Side-chain edits in a minibinder against a Vibrio primosomal protein

The starting design was a 91-residue minibinder with three helices, modelled against a primosomal protein from Vibrio. All structures and binding outcomes described here were computed, not measured.

Target sequence: MDNQKIEQVKTKIMAELLRLNAIEAKCVLNHVSQAIQQGSLSANVDLKPTKRKSRVELDRELYEFILSLDLDFLTQKDVRAACIAKFGSKRTPSRTSLNRAFRVGIFDK

Starting design: SNLSMKERFPIFMEKILEKGLKMIFEGEGSLTWEEIDLKLQIKFESFMDADFDENEEFSEEDLREFDEMFDEFDQLMYILEILYNIFIANQ

Predicted structure:
Amino acid sequence: MDNQKIEQVKTKIMAELLRLNAIEAKCVLNHVSQAIQQGSLSANVDLKPTKRKSRVELDRELYEFILSLDLDFLTQKDVRAACIAKFGSKRTPSRTSLNRAFRVGIFDK
Amino acid sequence: SNLSMKERFPIFMEKILEKGLKMIFEGEGSLTWEEIDLKLQIKFESFMDADFDENEEFSEEDLREFDEMFDEFDQLMYILEILYNIFIANQ
């Protein structure tokens, strides 16, 4: 692989994206992503990301602990307090993140 | 003097995009995607936590706004993951 070519492309992409606001940058990156997914690159590259996993889903020990709780009888505040007691506040999801996790159903059977 | 969460969100998202691009391209493969993803999720959660009162319930409008913010963050992360995979494939 030509490292000098990669550096040049990296620098150009960074410079152009940093001139844009977040909405514009997202739009440009979406169009690039769609072009790549339509077969512009080698078939040996997996460019199709899986459905994103939240922080809770990526932390298997935390996720399994929450599933072990009697969720039908605990508030989200109680669940969060239990997580803090087990893993500490730094490892525990934010209140808004935990609320989202419950609402999207990742703890449903 | 105080901007609302909704007013601060676009500025914050620009910072997330900048940090993500730096970790992908200036890091030159030093971080896995999982490490980049986690670092950015932690920053996003800190942003979302800054304005909640632990004892107040979220209104329906609050929940709708949170969902929009989570969805926009997820869309940005999806794009950053694609850029990461392109970068790694061309190392």

Binder helix 1 lay against target K10, M14 and L17. Helix 2 ran past target R52 and R55 to S94 and S97, and the following loop hydrogen-bonded through its backbone to target R95. Helix 3 covered target T96, paired acidic side chains with target R52, R100 and R103, and extended to target P49 and L29. Each mutant was made from and compared with the parent sequence, the best design up to that point. All edits were in the binder.

1. The first mutant was D49H+D53S. In helix 2, D49 had touched target S94 and hydrogen-bonded to the target R95 backbone, while loop residue D53 bound R95 through its own backbone. Predicted binding was worse than for the parent sequence, and both edits were dropped. S53 kept the backbone bond, whereas H49 rested against target S94 and R95 without one. That loss may explain the result, although the edits were not separated.

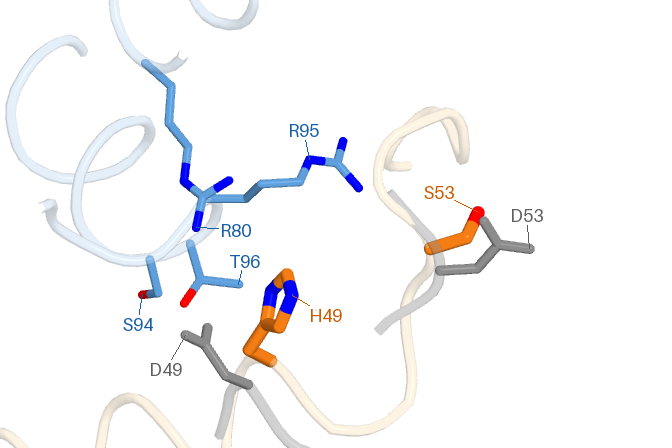
D49H+D53S near target R80, S94, R95 and T96, with old side chains gray, new ones orange and target residues blue. Here and below, any dashes link polar atoms that lie close in one sampled model; the discussion ignores those that don't recur across predictions.

2. D53N removed the charge from the same loop residue, whose backbone bound target R95. In this variant, predicted recognition of the target was intact, and the parent sequence was retained. N53 made the same bond, as serine had, suggesting that the contact depended little on the side chain.

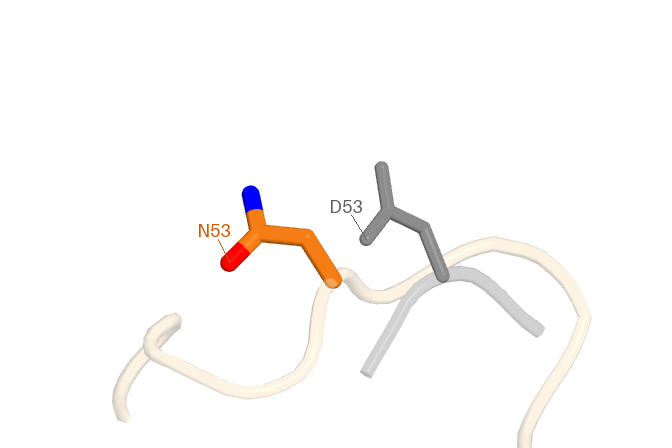
D53N, with no target residue near enough to be drawn.

3. F25W+I82A enlarged a helix 1 ring that lay on target K10 and shortened a helix 3 residue that grazed target S33 and L47. Here the edits kept modelled binding steady and were not adopted. Neither new residue held a lasting contact, but the binder shifted and its Y78 engaged target R52, possibly offsetting the loss.

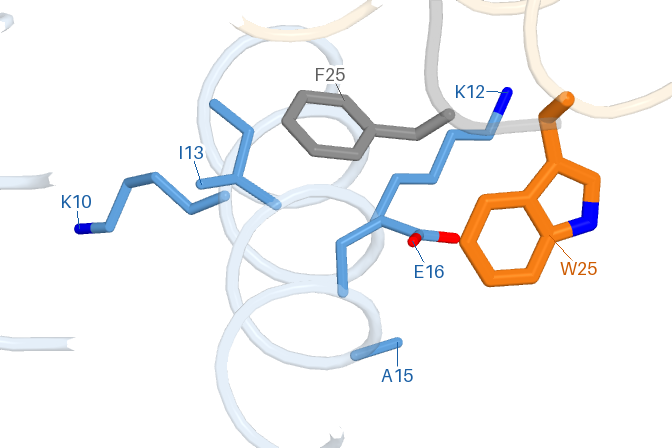
F25W near target K10, I13 and E16.

4. L63Y+Y78N altered helix 3, where L63 had touched target R103 and Y78 had touched target P49. The predicted consequence was improved binding, and this mutant became the parent sequence. In a shifted pose, Y63 reached target N99 as well as R103, and N78 lay against target R52. Binder E60 and D74 gained salt bridges to target R103 and R100, respectively, while some loop contacts were lost. Better engagement of these arginines may explain the gain, which this comparison could not assign to either edit.

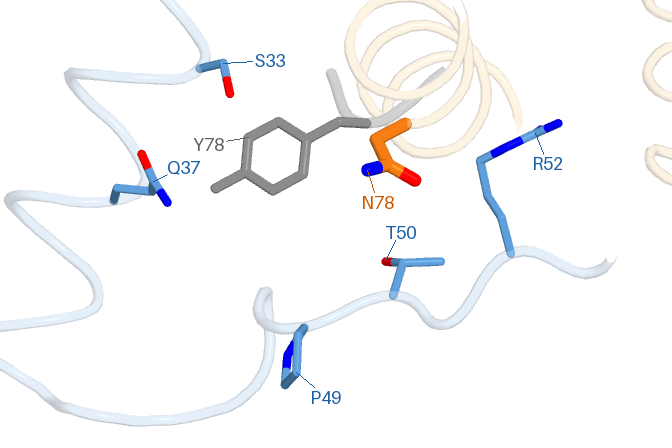
Y78N near target P49, T50 and R52.

5. D49E+F58Y lengthened the aspartate that hydrogen-bonded to target S94, R95 and T96, and added a hydroxyl to a loop ring resting on R95. With these edits, the binder was predicted to bind less tightly, so neither was kept. E49 lost the bond to the target R95 backbone, and Y58 made only glancing contact. Glutamate may have been too long for the site, though the tyrosine could also have contributed.

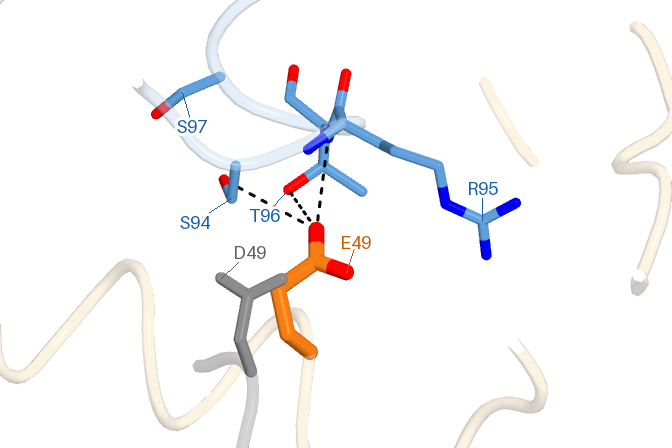
D49E beside target S94, R95, T96 and S97.

6. E56R+F70T changed a loop residue whose backbone bound target R95 and a helix 3 ring that covered target T96, S97 and R100. Against the parent sequence, computed binding was worse, and the mutant was discarded. R56 kept its backbone bond, but T70 reached only target R100, and binder Q41 and D49 lost hydrogen bonds. Reduced packing and a positive charge near target R95 were both plausible causes.

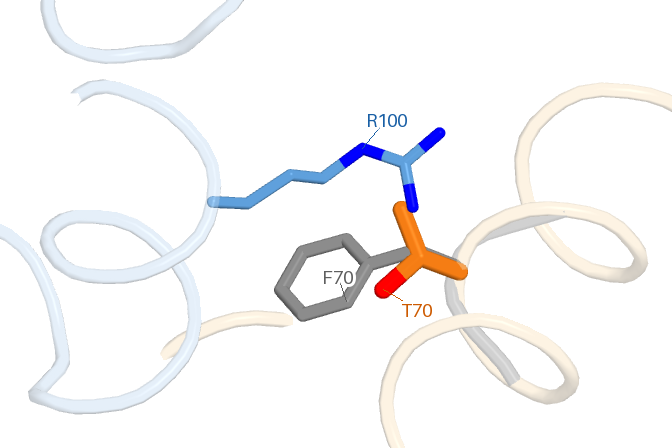
F70T beside target R100, with the old binder superimposed on the new pose.

7. L17M replaced a helix 1 leucine in marginal contact with target A25 and L29. Modelled recognition was about the same in this variant, which was not carried forward. M17 only brushed target L20, consistent with a peripheral position that accepted either hydrophobic side chain.

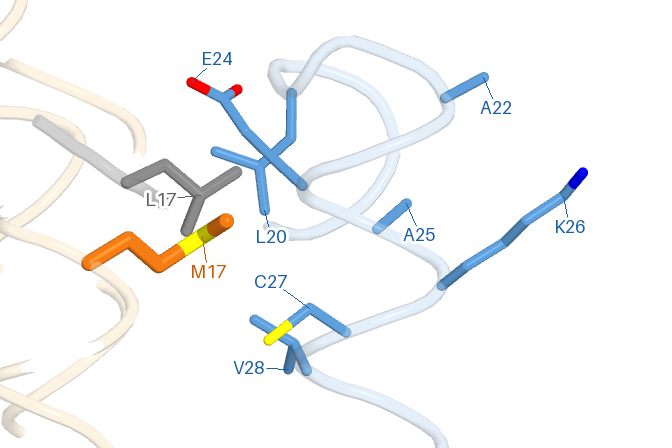
L17M near target L20, A22 and A25.

8. E57K reversed the charge of a loop residue that only skirted target R95. Here the edit lowered predicted binding and was rejected. K57 remained at the edge of the interface, while binder Y63 and D67 lost packing against target R103. Repulsion from the basic target surface was a plausible reason, since charges interact without close contact.

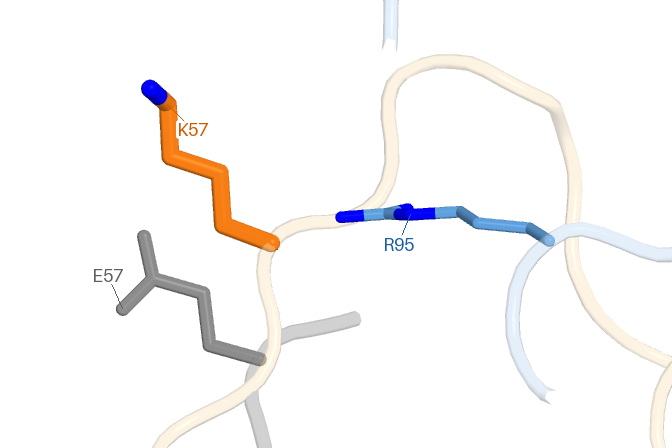
E57K beside target R95.

9. Q41E+Y63L added a charge in helix 2, where Q41 had hydrogen-bonded to the backbone of target K53 and R55, and removed the tyrosine lying on target N99 and R103. The computed result was that binding held, and the parent sequence stayed. E41 formed a salt bridge with target R52, whereas L63 touched only target R103, and binder E60 lost its bridge to that arginine. A gain and a loss may have cancelled.

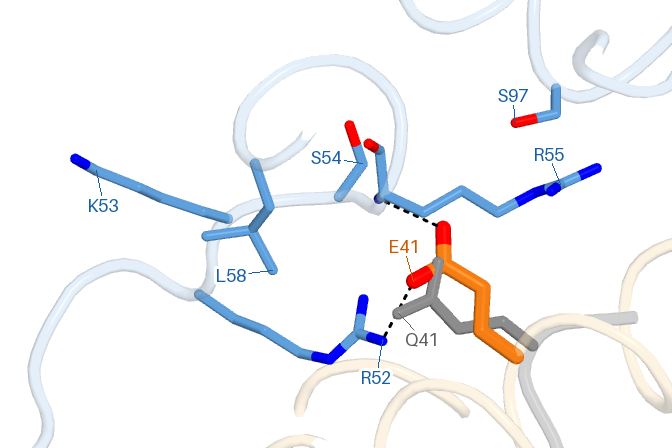
Q41E among target R52, K53, S54 and R55.

10. F58M+E60V replaced the loop ring on target R95 and the helix 3 glutamate paired with target R103. With this pair, the binder was expected to bind less tightly, and it was set aside. M58 still lay on target R95, but V60 had no stable partner. The missing salt bridge offered the simplest explanation, although an effect of the methionine was not excluded.

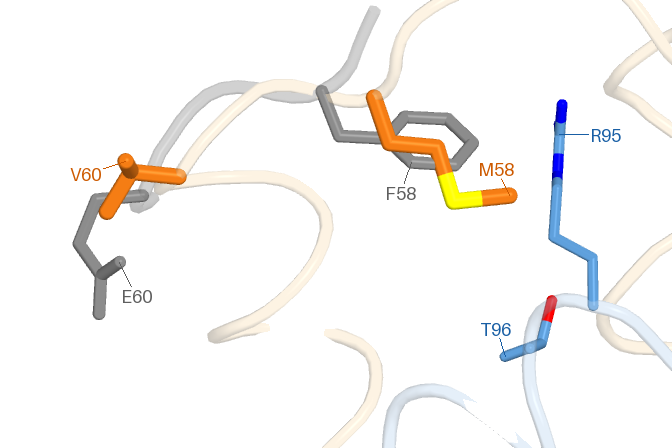
F58M+E60V with target R95 and T96, the old binder overlaid on the new pose.

11. Q41E was next made alone, at the glutamine that bound the backbone of target K53 and R55. Predicted binding was better than for the parent sequence, and the edit was carried forward. E41 gave up the bond to target K53, kept its contacts with S54 and R55, and added a salt bridge to R52. Glutamate probably helped by supplying charge at the same length. Mutant 9 differed from this one only by Y63L, so tyrosine was also favored over leucine at position 63.

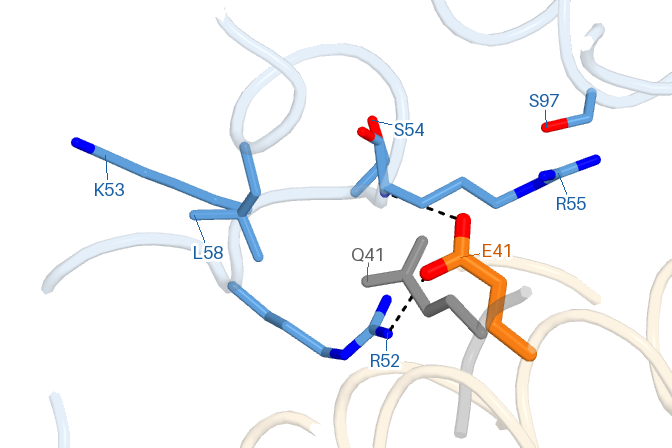
Q41E with target R52, S54, R55 and their neighbors.

12. E41D shortened the new glutamate, which engaged target R52, S54 and R55. In the E41D variant, predicted recognition was poorer, and E41 was retained. D41 kept only the salt bridge to target R52, the pose moved, and binder E45 lost its bond to the target S94 backbone. Charge alone seemed insufficient without the reach to contact target S54 and R55.

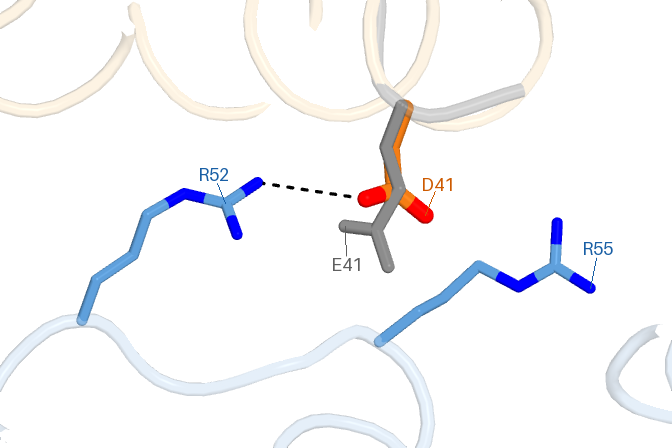
E41D beside target R52 and R55, with the old binder superimposed on the new pose.

13. E14D+Y63L shortened a helix 1 residue that by then had no stable target contact and removed the ring on target N99 and R103. Here the edits lowered modelled binding and were dropped. D14 remained unengaged, L63 lost target N99, and in the altered pose binder E60 and D74 lost their bridges to target R103 and R100. This agreed with the cost of Y63L inferred earlier, though E14D was not tested alone.

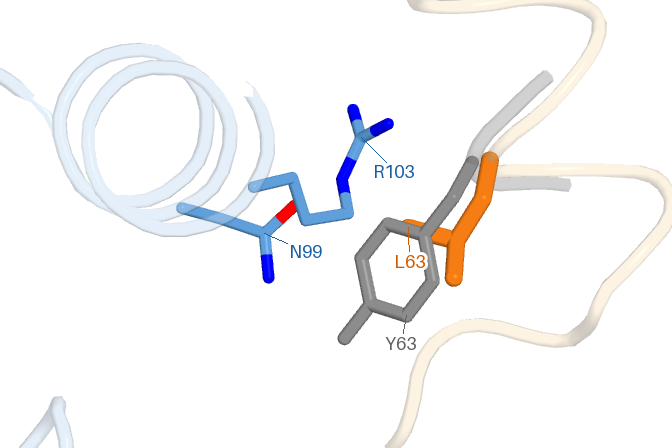
Y63L beside target N99 and R103, with the old binder overlaid on the new pose.

14. L17A+Y63L trimmed a helix 1 leucine with no persistent contact and again replaced the tyrosine on target N99 and R103. The predicted effect was weaker binding, so the parent sequence stood. A17 found no partner, the binder shifted, and L63 touched only target R103, which again lost its bridge to binder E60. The recurring pattern suggested that tyrosine helped position helix 3 against this arginine.

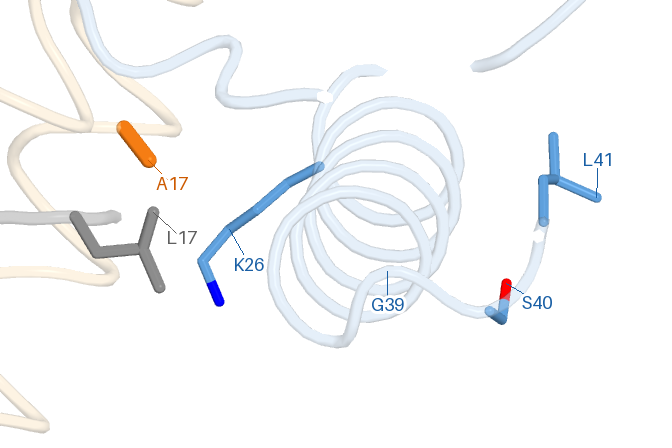
L17A with target K26, G39, S40 and L41.

15. N55S shortened a loop asparagine that hydrogen-bonded to target K77. With N55S, the binder was predicted to bind about as tightly, and the edit was not taken up. S55 made no lasting contact, implying that the original bond contributed little, as is common for hydrogen bonds that compete with water.

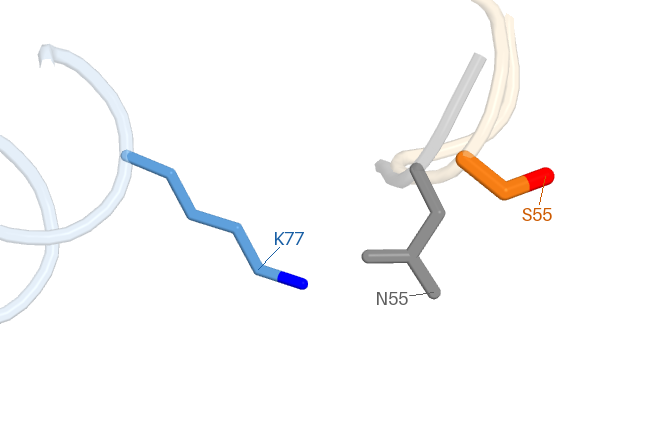
N55S beside target K77.

16. E45I+Y63F removed polar groups from helices 2 and 3. E45 had paired with target R55 and hydrogen-bonded to target S97 and the S94 backbone, while Y63 lay on target N99 and R103. Relative to the parent sequence, computed binding was far worse, and the mutant was rejected. F63 preserved the ring's contacts, but I45 scarcely reached the target, the pose changed, and binder D49 lost its bonds to the target backbone. Loss of the E45 carboxylate was the likelier cause, though it was not isolated.

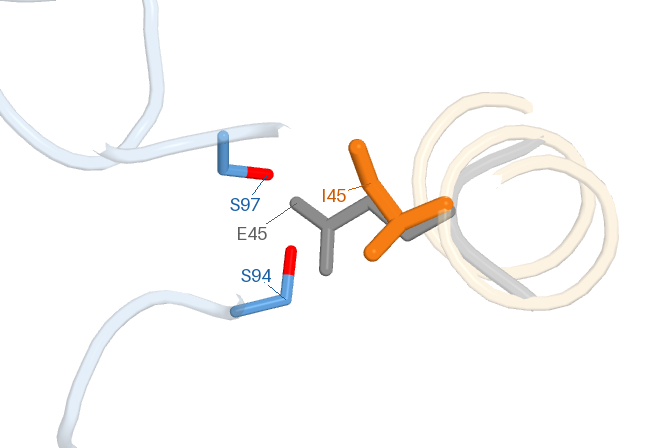
E45I near target S94 and S97, with the old binder superimposed on the new pose.

17. E34P+L38Y changed the early part of helix 2, where E34 had no regular target contact and L38 leaned on target R55. In this variant, predicted recognition was better, and it became the parent sequence. P34 stayed off the target, Y38 lay on R55, and a shift brought binder I42 onto target R55 and binder N78 onto target P49. An aromatic ring can suit arginine's flat guanidinium group, and proline can favor the start of a helix, so either edit may have helped.

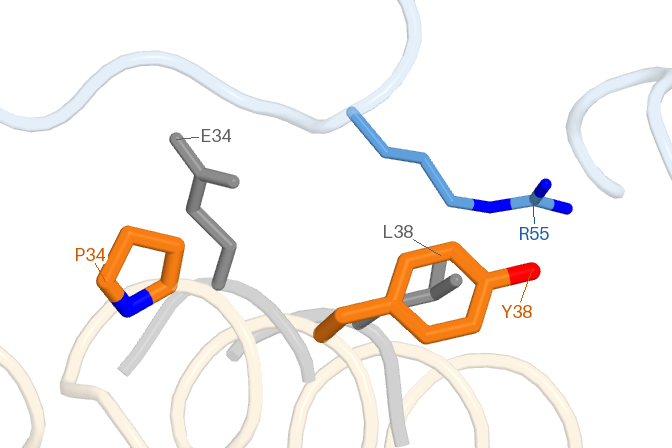
E34P+L38Y with target R55.

18. R64V removed a helix 3 arginine in slight contact with target R103. Here the edit left expected binding steady and was not retained. V64 was similarly peripheral, and binder E54 lost its backbone bond to target R95. Removing a like charge might have helped, and the contacts did not clearly explain why it did not.

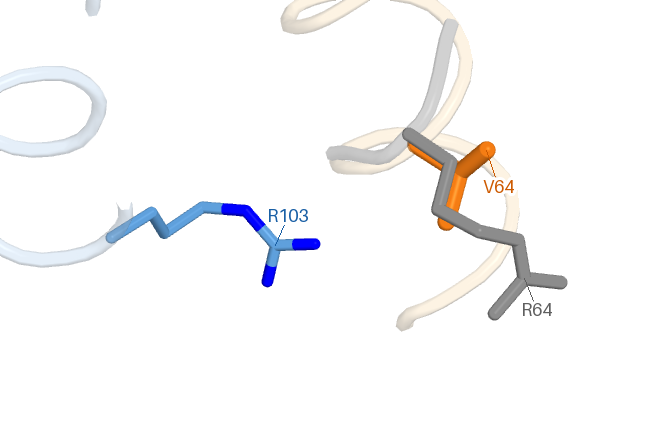
R64V beside target R103.

19. E45W+N78D put a bulky ring in place of the glutamate that engaged target R55, S94 and S97, and charged the residue resting on target P49. The predicted consequence was far weaker binding, and both edits were discarded. The binder could not be placed reliably, so no new contacts could be assigned. Together with mutant 16, this suggested a need for E45, although both mutants carried a second edit.

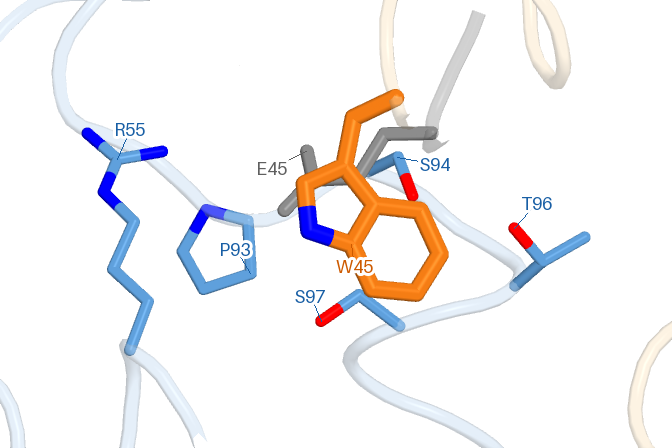
E45W with target R55, S94, T96 and S97.

The best design was mutant 17, which carried E34P+L38Y+Q41E+L63Y+Y78N relative to the start. Its predicted binding was far better than that of the starting design, and its interface was modelled with confidence.

Final design: SNLSMKERFPIFMEKILEKGLKMIFEGEGSLTWPEIDYKLEIKFESFMDADFDENEEFSEEDYREFDEMFDEFDQLMNILEILYNIFIANQ

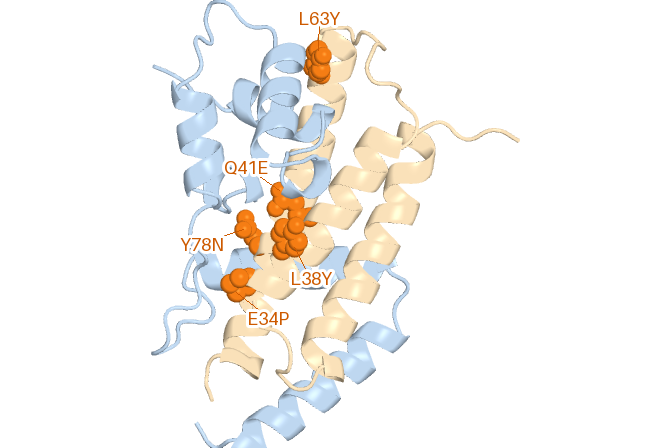
The whole final complex, with the target pale blue, the binder pale orange and the side chains that differ from the start shown as orange spheres.

Overall, the predictions favored an acidic binder face, supported by aromatic rings, against the target's arginines. On helix 2, they favored E41 reaching target R52, S54 and R55, E45 linking target R55 to S94 and S97, and D49 hydrogen-bonding along target S94 to T96. Y38 against target R55 was favored in combination with P34. On helix 3, tyrosine was preferred to leucine at position 63, beside target N99 and R103. The best design also kept F70 over target T96, S97 and R100, and placed E60, D67, D71 and D74 against target R52, R100 and R103. Hydrophobic L21, F25, I79 and L83 completed the interface at target K10, M14, L17 and L29.

The predictions disfavored shortening binder E41 and placing lysine at position 57. In paired edits, they also disfavored replacing D49, E60 or F70, and the largest losses came in mutants with a hydrophobic residue in place of E45. The substitutions tried alone at binder positions 17, 53, 55 and 64 made little difference. At the center of the site, the target appeared to need negative charge on side chains of the length that also reached its backbone.